# Mutating an antibody against a Veillonella ASCH domain-containing protein

The target is an ASCH domain-containing protein from Veillonella: MRALALWPIYATAVAVGDKKIEYRTWKTPYRGDILICATAKNQGKDLPRSMAICIVELYDIKPNKREAGLYDWHLRNVRLIEPFETKCKLNLYNLDCEPKIVDIHDADDIADYWESLGIIDLSDYREE

The starting antibody Fv, numbered sequentially along each chain, is: VH: EVQLQQSGPELVKPGASVKVSCKASGYTFTLYLMYWVKQSHGKSLEWIGYIQPGNGGTSYNQKFKGKATLTVDKSSSTAFMHLNSLTSEDSAVYYCARWEVKGGELFYYWGQGTSVTVSS VL: DIVLTQSPASLAVSLGQRATISCKASQSLPDRELKRFNWYQQKPGQPPKLLIYAVSNLQSAIPARFSGSGSGTDFTLNIHPVQEEDAATYYCQQRVNGRWTFGGGTKLEIK

Computed backbone of the complex, before any changes:
């Protein structure tokens, strides 16, 4: 399966359906499903990291209107998966896996799901 | 069908230790956190802590640090709570529990409870 | 830490009437934390049973005579009409700071 590494905050934004465009300085002829992997970057306890968390469809790549040499990767059809630990690689890479789809779509339900697995901690608003 | 089956009642003397078990079935044991809760007679429920069975990671309520130790045996899908240096204040019913989101709905699953009585 | 204070401690209600149970949080709960506020029923010798999650959402197995409401610091469980099988202790609960916090309980008796 093709995989792409994003920082935890951006990977989470894809998973909850908030992020529909990924910005890259390179393009690919590939179109189809991409496994989204959150990198190891520590951006807080409320974000998954070092994990594959969802599948998204890359359906188009367009030149960015504001910055030459930048490309807009258009994403749709987000599907949450049972998360699994993985080491992220640069660029678009292949990962041998058979992810299990989870039928959860609402952002707050996704957050509760991840909390129930112990991969994030949403209960600690006082430690912010 | 998710089920959490706890070990039977314990009658123990002050200063002793007890180990309560919680056997899980009907789901992937290593995927979900297991919570432990204390209920003293005529009183409310108190969160003790939780364990992630997949990696053994724990988190404790500060009140129970040093009193309770949470462990798992993955091969038997069983969670354990060890209580040390028992006093009459440790006399309670102890529950294991987990929760999940399924179909946009929240589900909680509780063991039947284990009564621990500390008397001289 | 959030403290949940229930009132009354016990309540006796005639069959078919309305029971109203209050839970007050020591701090105002922001919208994100409301989704982690629940109500439980517990009968003697049994574990707690989830009635209502996220303040007002009825768990699918629970009869429509149970309802929940509230915001900020003030939350309410209503039972109308009260039936004999509703004799139990009721608890509010909040998930916060990686922990579960419970109210002190309200015992409902049918007179």
């Amino acid at each position: 399966m093709r995989a792409l590494a994003l920082w935890p905050i951006y990977a989470t934004a894809v998973a909850v359906g908030d992020k529909k465009i990924e910005y890259r300085t390179w393009k690919t002829p590939y179109r189809g499903d991409i496994l989204i992997c959150a990198t190891a970057k520590n951006q807080g306890k409320d974000l998954p990291r070092s994990m594959a968390i969802c599948i998204v469809e890359l359906y188009d790549i367009k030149p960015n209107k504001r910055e030459a040499g930048l490309y807009d990767w258009h994403l749709r059809n987000v599907r949450l998966i049972e998360p699994f630990e993985t080491k992220c690689k640069l660029n678009l890479y292949n990962l041998d896996c058979e992810p299990k789809i989870v039928d959860i779509h609402d952002a707050d339900d996704i957050a509760d799901y991840w909390e129930s697995l112990g991969i994030i901690d949403l209960s600690d608003y006082r430690e912010e | 069908e998710v089920q959490l089956q706890q070990s039977g009642p314990e009658l123990v003397k002050p200063g002793a230790s007890v180990k309560v078990s919680c056997k899980a079935s009907g789901y992937t044991f290593t995927l979900y956190l297991m919570y432990w809760v204390k209920q003293s007679h005529g009183k409310s429920l108190e969160w003790i802590g939780y364990i992630q069975p997949g990696n053994g990671g724990t988190s404790y309520n500060q009140k129970f640090k040093g009193k309770a130790t949470l462990t798992v045996d993955k091969s038997s899908s069983t969670a354990f709570m060890h209580l040390n240096s028992l006093t009459s204040e440790d006399s309670a019913v102890y529950y294991c529990a987990r929760w999940e989101v399924k179909g946009g709905e929240l589900f909680y699953y509780w063991g039947q409870g284990t009564s621990v009585t500390v008397s001289s | 830490d959030i403290v949940l204070t229930q009132s009354p401690a016990s309540l006796a209600v005639s069959l078919g009437q309305r029971a109203t149970i209050s839970c007050k949080a020591s701090q105002s709960l922001p919208d994100r934390e409301l989704k982690r506020f629940n109500w439980y029923q517990q009968k003697p010798g049994q574990p707690p049973k989830l009635l209502i999650y996220a303040v007002s959402n009825l768990q699918s197995a629970i009869p429509a005579r149970f309802s929940g409401s509230g915001s900020g610091t003030d939350f309410t469980l209503n039972i109308h009409p009260v039936q004999e099988e509703d004799a139990a202790t009721y608890y509010c609960q909040q998930r916060v700071n990686g922990r579960w916090t419970f109210g002190g309980g309200t015992k409902l008796e049918i007179k």

All structures and binding outcomes described here are computed predictions, not measurements.

Mutant 1. Together, H:Leu31→Ile, H:Leu33→Tyr and H:Trp99→Lys are predicted to make the antibody far less potent at binding. (H: and L: mark its heavy and light chains; target residues have no prefix.) In the starting design, both CDR-H1 leucines rest against Leu117, and H:Leu33 also touches Gly118 and shares a backbone hydrogen bond with Ser116. In CDR-H3, H:Trp99 lies across the helical residues Asp112, Glu115 and Ser116. The mutant cannot be placed reliably on the target, perhaps because this patch needs closely fitting shapes. The start remains the working design.

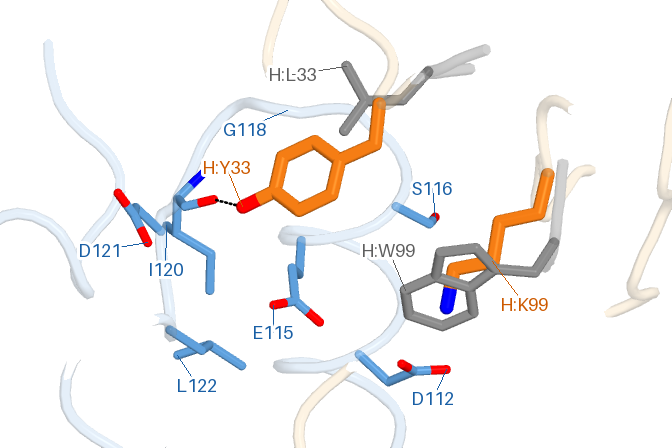
H:Leu33→Tyr and H:Trp99→Lys near Asp112, Glu115, Ser116 and Gly118, with old side chains in gray, new ones in orange and target residues in blue. These views use one predicted model apiece and draw its polar contacts as dashes; some don't hold up in repeat predictions, and the text doesn't count them.

Mutant 2. The computed binding call for H:Leu31→Tyr with L:Asn97→Pro is a large loss. Beforehand, H:Leu31 contacts Leu117, while L:Asn97 in CDR-L3 only grazes Ser123 and Asp124. No dependable complex emerges afterward. Tyrosine may be too bulky, or proline may distort its loop, but the pair cannot separate these possibilities.

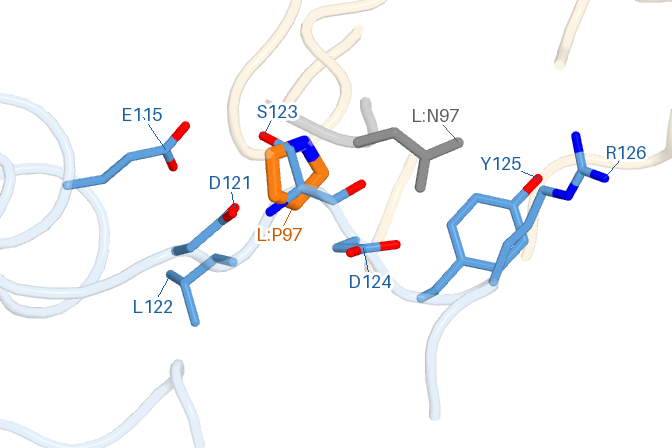
L:Asn97→Pro, overlaid on the earlier pose, near Glu115, Asp121, Ser123 and Asp124.

Mutant 3. For H:Gly104→Ser, L:Glu33→Gln and L:Asn97→Ser, the predicted effect on binding is favorable. Where asparagine made only glancing contact, L:Ser97 hydrogen-bonds to Asp121 and the backbones of Leu122 and Ser123, and its own backbone bonds to Glu115. A small hydroxyl side chain seems well suited to this target loop. H:Ser104 brushes Asp109 as glycine did, and L:Gln33 in CDR-L1 now just reaches Tyr125. Nearby, L:Lys35 trades its salt bridge with Asp108 for one with Asp109. The new hydrogen bonds may explain the gain, though shedding a negative charge near an acidic surface could also help. All three mutations enter the working design.

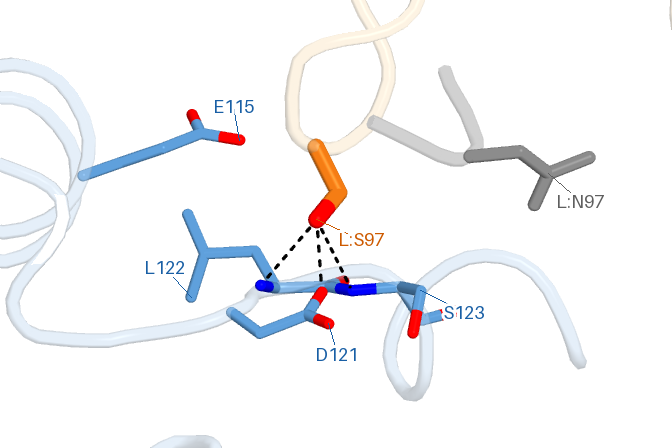
L:Asn97→Ser beside Glu115, Asp121, Leu122 and Ser123, with the earlier binder overlaid on the mutant's pose.

Mutant 4. The modelled verdict on H:Gln52→Phe, L:Arg36→Tyr, L:Arg95→Lys and L:Ser97→Leu is a heavy loss. In the working design, H:Gln52 in CDR-H2 hydrogen-bonds to the Leu117 backbone, both arginines pair with Asp112, and L:Arg95 also pairs with Glu115. The mutant's position on the target is uncertain. Lost polar interactions are a plausible cause: phenylalanine and leucine side chains cannot replace the hydrogen bonds of glutamine and serine, and tyrosine lacks arginine's charge.

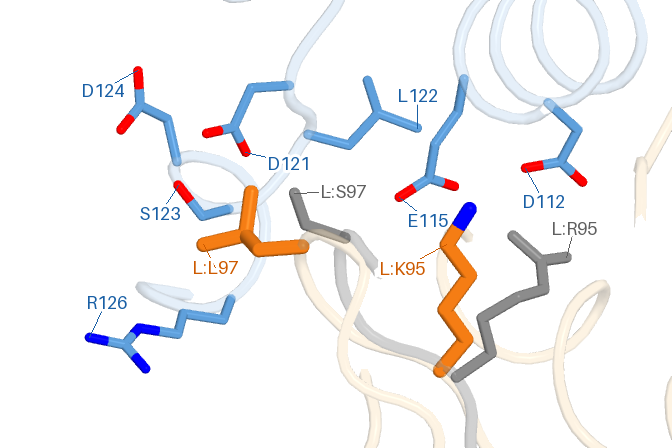
L:Ser97→Leu and L:Arg95→Lys, overlaid on the earlier pose, near Asp112, Glu115, Asp121 and Ser123.

Mutant 5. In summary, H:Leu33→Phe, H:Trp99→Tyr, H:Glu100→Tyr and L:Lys35→Val amount to a major predicted setback. H:Leu33 and H:Trp99 both sit against Ser116, which H:Glu100 only skims, and L:Lys35 forms salt bridges with Asp109 and Asp112. The mutant yields no trustworthy arrangement to inspect. Valine cannot keep those bridges, and the new rings may fit the helix poorly.

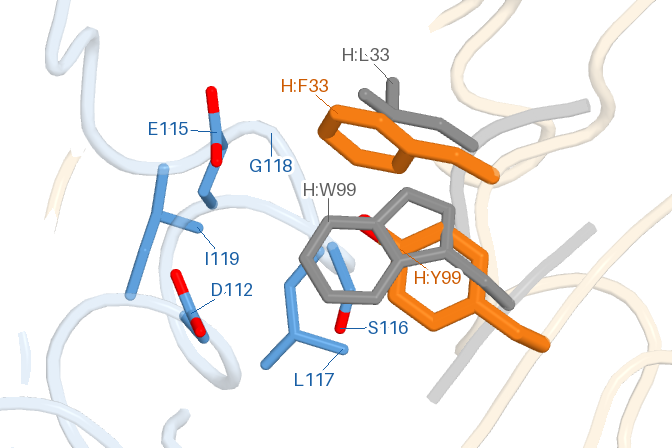
H:Trp99→Tyr and H:Leu33→Phe, overlaid on the earlier pose, near Asp112, Glu115, Ser116 and Leu117.

Mutant 6. H:Leu33→Ile, H:Gly103→Ala and L:Arg95→Leu are expected to render the antibody a much weaker binder. The original residues supply a backbone hydrogen bond to Ser116, another to Asp103, and salt bridges to Asp112 and Glu115, respectively. The new contacts cannot be modelled with confidence. Isoleucine branches closer to the backbone than leucine, and alanine is less flexible than glycine, so either could strain a backbone bond; the lost charge might also matter.

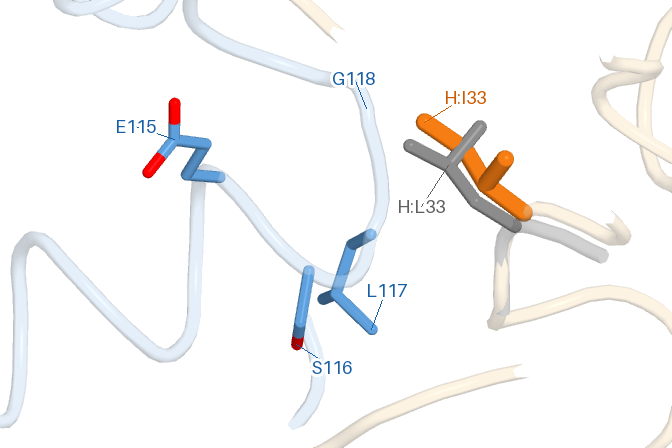
H:Leu33→Ile beside Glu115, Ser116, Leu117 and Gly118.

Mutant 7. The predicted binding call for L:Lys35→Arg with L:Arg95→Gly is a gain. L:Arg35 keeps lysine's salt bridges to Asp109 and Asp112. L:Gly95 gives up the bridges to Asp112 and Glu115, but L:Arg36 now pairs with Glu115 and settles against Asp112. The CDR-L1 arginines appear able to cover these acids themselves, which suggests that lost charge at light position 95 need not explain mutant 6. Both mutations are carried forward.

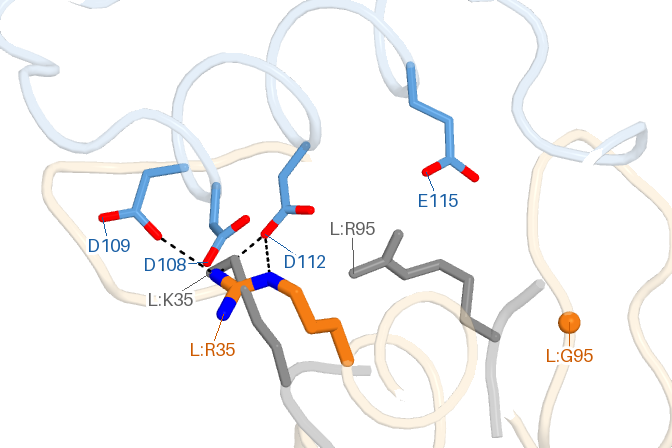
L:Lys35→Arg and L:Arg95→Gly with Asp108, Asp109, Asp112 and Glu115.

Mutant 8. For H:Leu31→Trp with L:Gln33→Gly, the computed effect on binding is strongly unfavorable. H:Leu31 nestles against Glu82 and Leu117, whereas L:Gln33 has no persistent contact at this stage. The mutant finds no convincing placement. Crowding by tryptophan would be consistent with the tyrosine in mutant 2, although glycine could also loosen CDR-L1.

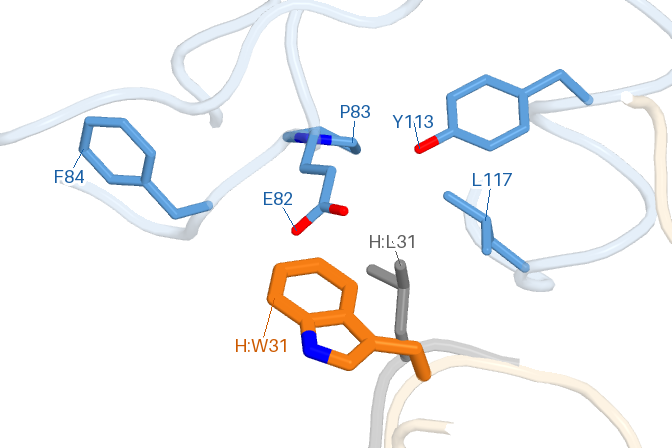
H:Leu31→Trp among Glu82, Pro83, Phe84, Tyr113 and Leu117.

Mutant 9. The predicted verdict on H:Gly103→Asn, H:Leu106→Ile, L:Asp31→Pro and L:Val55→Ala is a gain. In CDR-H3, H:Ile106 presses against Asp112, which leucine scarcely reached, while H:Asn103 loses glycine's faint contacts. L:Pro31 just meets Glu127, and light position 55 in CDR-L2 has no lasting contact before or after. Elsewhere, H:Val101 gains contact with Asp109, and L:Ser97 recovers a hydrogen bond to the Ser123 backbone that lapsed in mutant 7. Closer packing and removal of another negative charge may both contribute. The working design takes all four mutations.

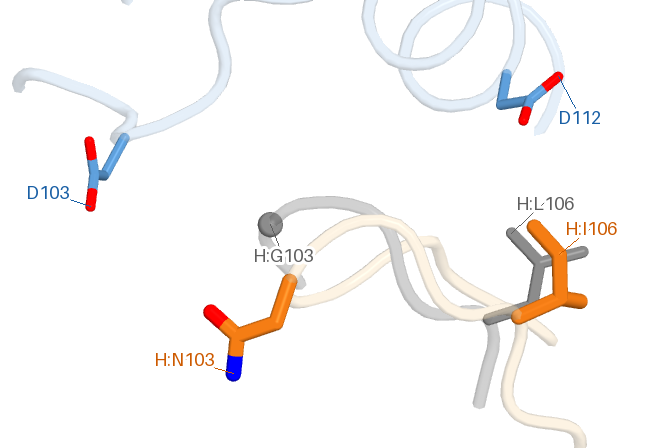
H:Gly103→Asn and H:Leu106→Ile with the target's Asp103 and Asp112.

Mutant 10. Taken together, H:Tyr32→Ile, H:Ser104→Arg, L:Gly95→Asn and L:Gly98→Arg are a predicted setback. H:Tyr32 spans Tyr113, Ser116 and Leu117, but isoleucine reaches only Leu117. H:Arg104 loses the hydrogen bond that serine now makes to Asp109, L:Asn95 makes no stable contact, and L:Arg35 loses a bridge to Asp108. L:Arg98 does add a salt bridge to Asp121 and hydrogen bonds to the Gly118 and Ile120 backbones. These attractive new contacts apparently fail to offset the losses along the helix, and the working design is unchanged.

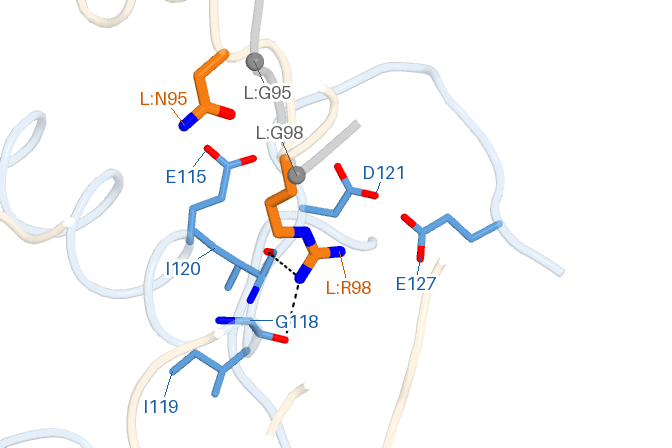
L:Gly98→Arg and L:Gly95→Asn near Glu115, Gly118, Ile120 and Asp121.

Mutant 11. H:Leu31→Glu, L:Pro30→Glu, L:Pro31→Lys and L:Ser97→Asp leave the antibody far less potent in predicted binding. H:Glu31 replaces leucine's packing with a negative charge close to Glu82. L:Asp97 keeps the backbone bond to Glu115 but loses serine's other hydrogen bonds and sits near Asp121. The two prolines' light touches on Tyr125 and Glu127 disappear, and the antibody shifts on the target. Repulsion between like charges is a likely contributor.

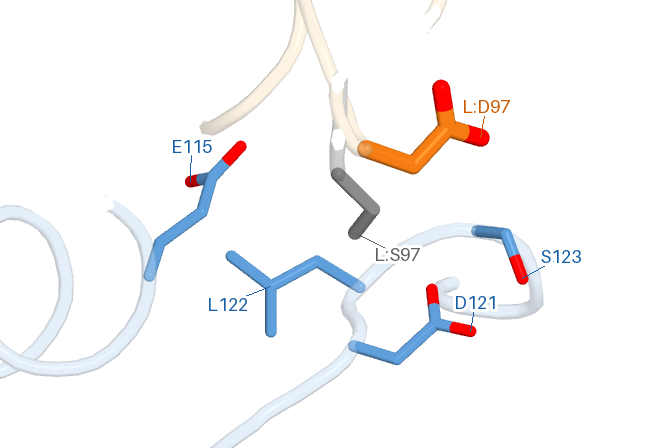
L:Ser97→Asp beside Glu115, Asp121, Leu122 and Ser123.

Mutant 12. The modelled binding call for H:Tyr32→Arg, H:Glu100→Pro and L:Arg35→Ser is a steep loss. Before mutation, H:Tyr32 covers part of the helix, H:Glu100 grazes Ser116, and L:Arg35 bridges Asp108, Asp109 and Asp112. No reliable complex is found afterward. Serine is too short and uncharged to take over arginine's role, though losing the tyrosine ring or constraining CDR-H3 with proline could matter as well.

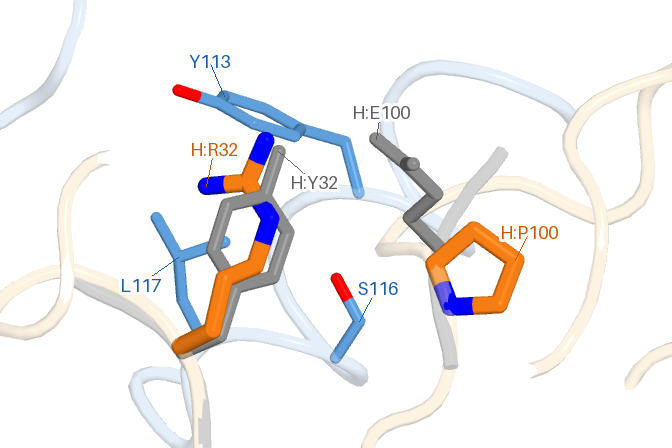
H:Tyr32→Arg and H:Glu100→Pro, overlaid on the earlier pose, near Tyr113, Ser116 and Leu117.

Mutant 13. For H:Leu33→His, L:Arg32→Met and L:Gln33→Asn, the expected effect on binding is very unfavorable. H:Leu33 lies against Leu117 and Gly118, L:Arg32 pairs with Asp108 and leans on Tyr125, and L:Gln33 by now hydrogen-bonds to the Ser123 backbone. How the mutant would sit is unresolved. Each mutation has a plausible cost: histidine adds polarity, methionine removes a charge, and asparagine shortens the side chain's reach.

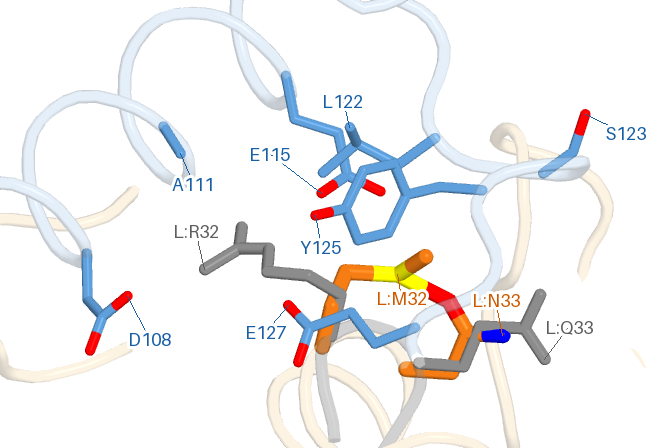
L:Arg32→Met and L:Gln33→Asn, overlaid on the earlier pose, near Asp108, Leu122, Ser123 and Tyr125.

Mutant 14. The computed verdict on H:Glu100→Leu, H:Ser104→Lys, L:Gly95→Met and L:Val96→Leu is a large loss. H:Lys104 forfeits serine's hydrogen bond to Asp109, and L:Leu96 keeps valine's contact with Ser123 but not with Leu122. H:Leu100 still only skims Ser116, and L:Met95 finds no steady partner. H:Val101 also loses Asp109, and L:Arg35 its bridge to Asp108. These modest changes fit the direction of the result without fully explaining its size.

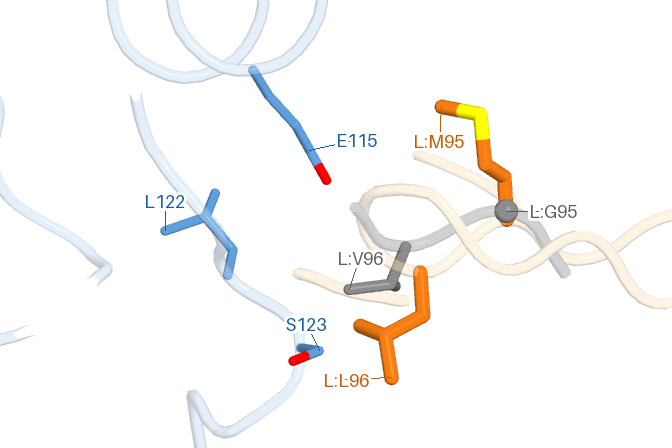
L:Val96→Leu and L:Gly95→Met near Glu115, Leu122 and Ser123.

The best design overall is mutant 9, which has a confidently modelled interface and is predicted to bind far better than the start. It carries H:Gly103→Asn, H:Gly104→Ser, H:Leu106→Ile, L:Asp31→Pro, L:Glu33→Gln, L:Lys35→Arg, L:Val55→Ala, L:Arg95→Gly and L:Asn97→Ser.

Its sequence is: VH: EVQLQQSGPELVKPGASVKVSCKASGYTFTLYLMYWVKQSHGKSLEWIGYIQPGNGGTSYNQKFKGKATLTVDKSSSTAFMHLNSLTSEDSAVYYCARWEVKNSEIFYYWGQGTSVTVSS VL: DIVLTQSPASLAVSLGQRATISCKASQSLPPRQLRRFNWYQQKPGQPPKLLIYAASNLQSAIPARFSGSGSGTDFTLNIHPVQEEDAATYYCQQGVSGRWTFGGGTKLEIK

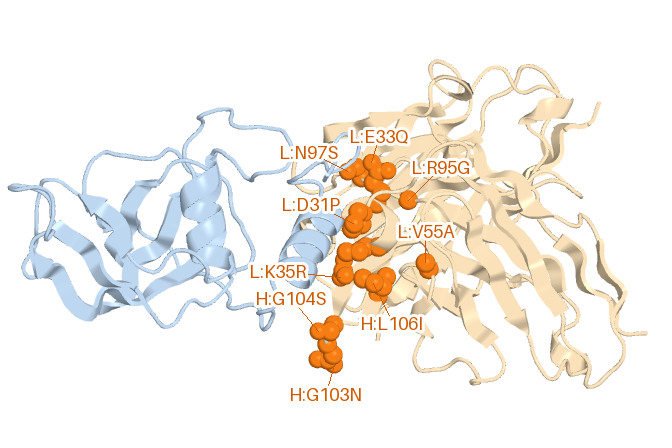
The whole final complex, with the target in pale blue, the antibody in pale orange and side chains that differ from the start as orange spheres.

Because every mutant combines several mutations, preferences at single positions are inferences. Along the target's helix, the predictions favor close hydrophobic and aromatic packing: H:Leu31, H:Tyr32 and H:Leu33 around Ser116 and Leu117, and H:Trp99, H:Val101 and H:Ile106 around Asp112. They favor arginines at light positions 32, 35 and 36 to meet Asp108, Asp109, Asp112 and Glu115. Neutral polar side chains supply hydrogen bonds, with H:Ser104 reaching Asp109, and L:Ser97 and L:Gln33 holding the loop from Asp121 to Ser123, where the compact L:Val96 also rests.

The predictions disfavor designs that reshape heavy positions 31 to 33 or 99, strip positive charge from CDR-L1, or put acidic side chains beside Glu82 or Asp121. Positive charge appears to help only where it is well placed: L:Arg95 is dispensable alongside L:Arg35, and neither arginine nor lysine at heavy position 104 forms a salt bridge with the neighboring Asp109.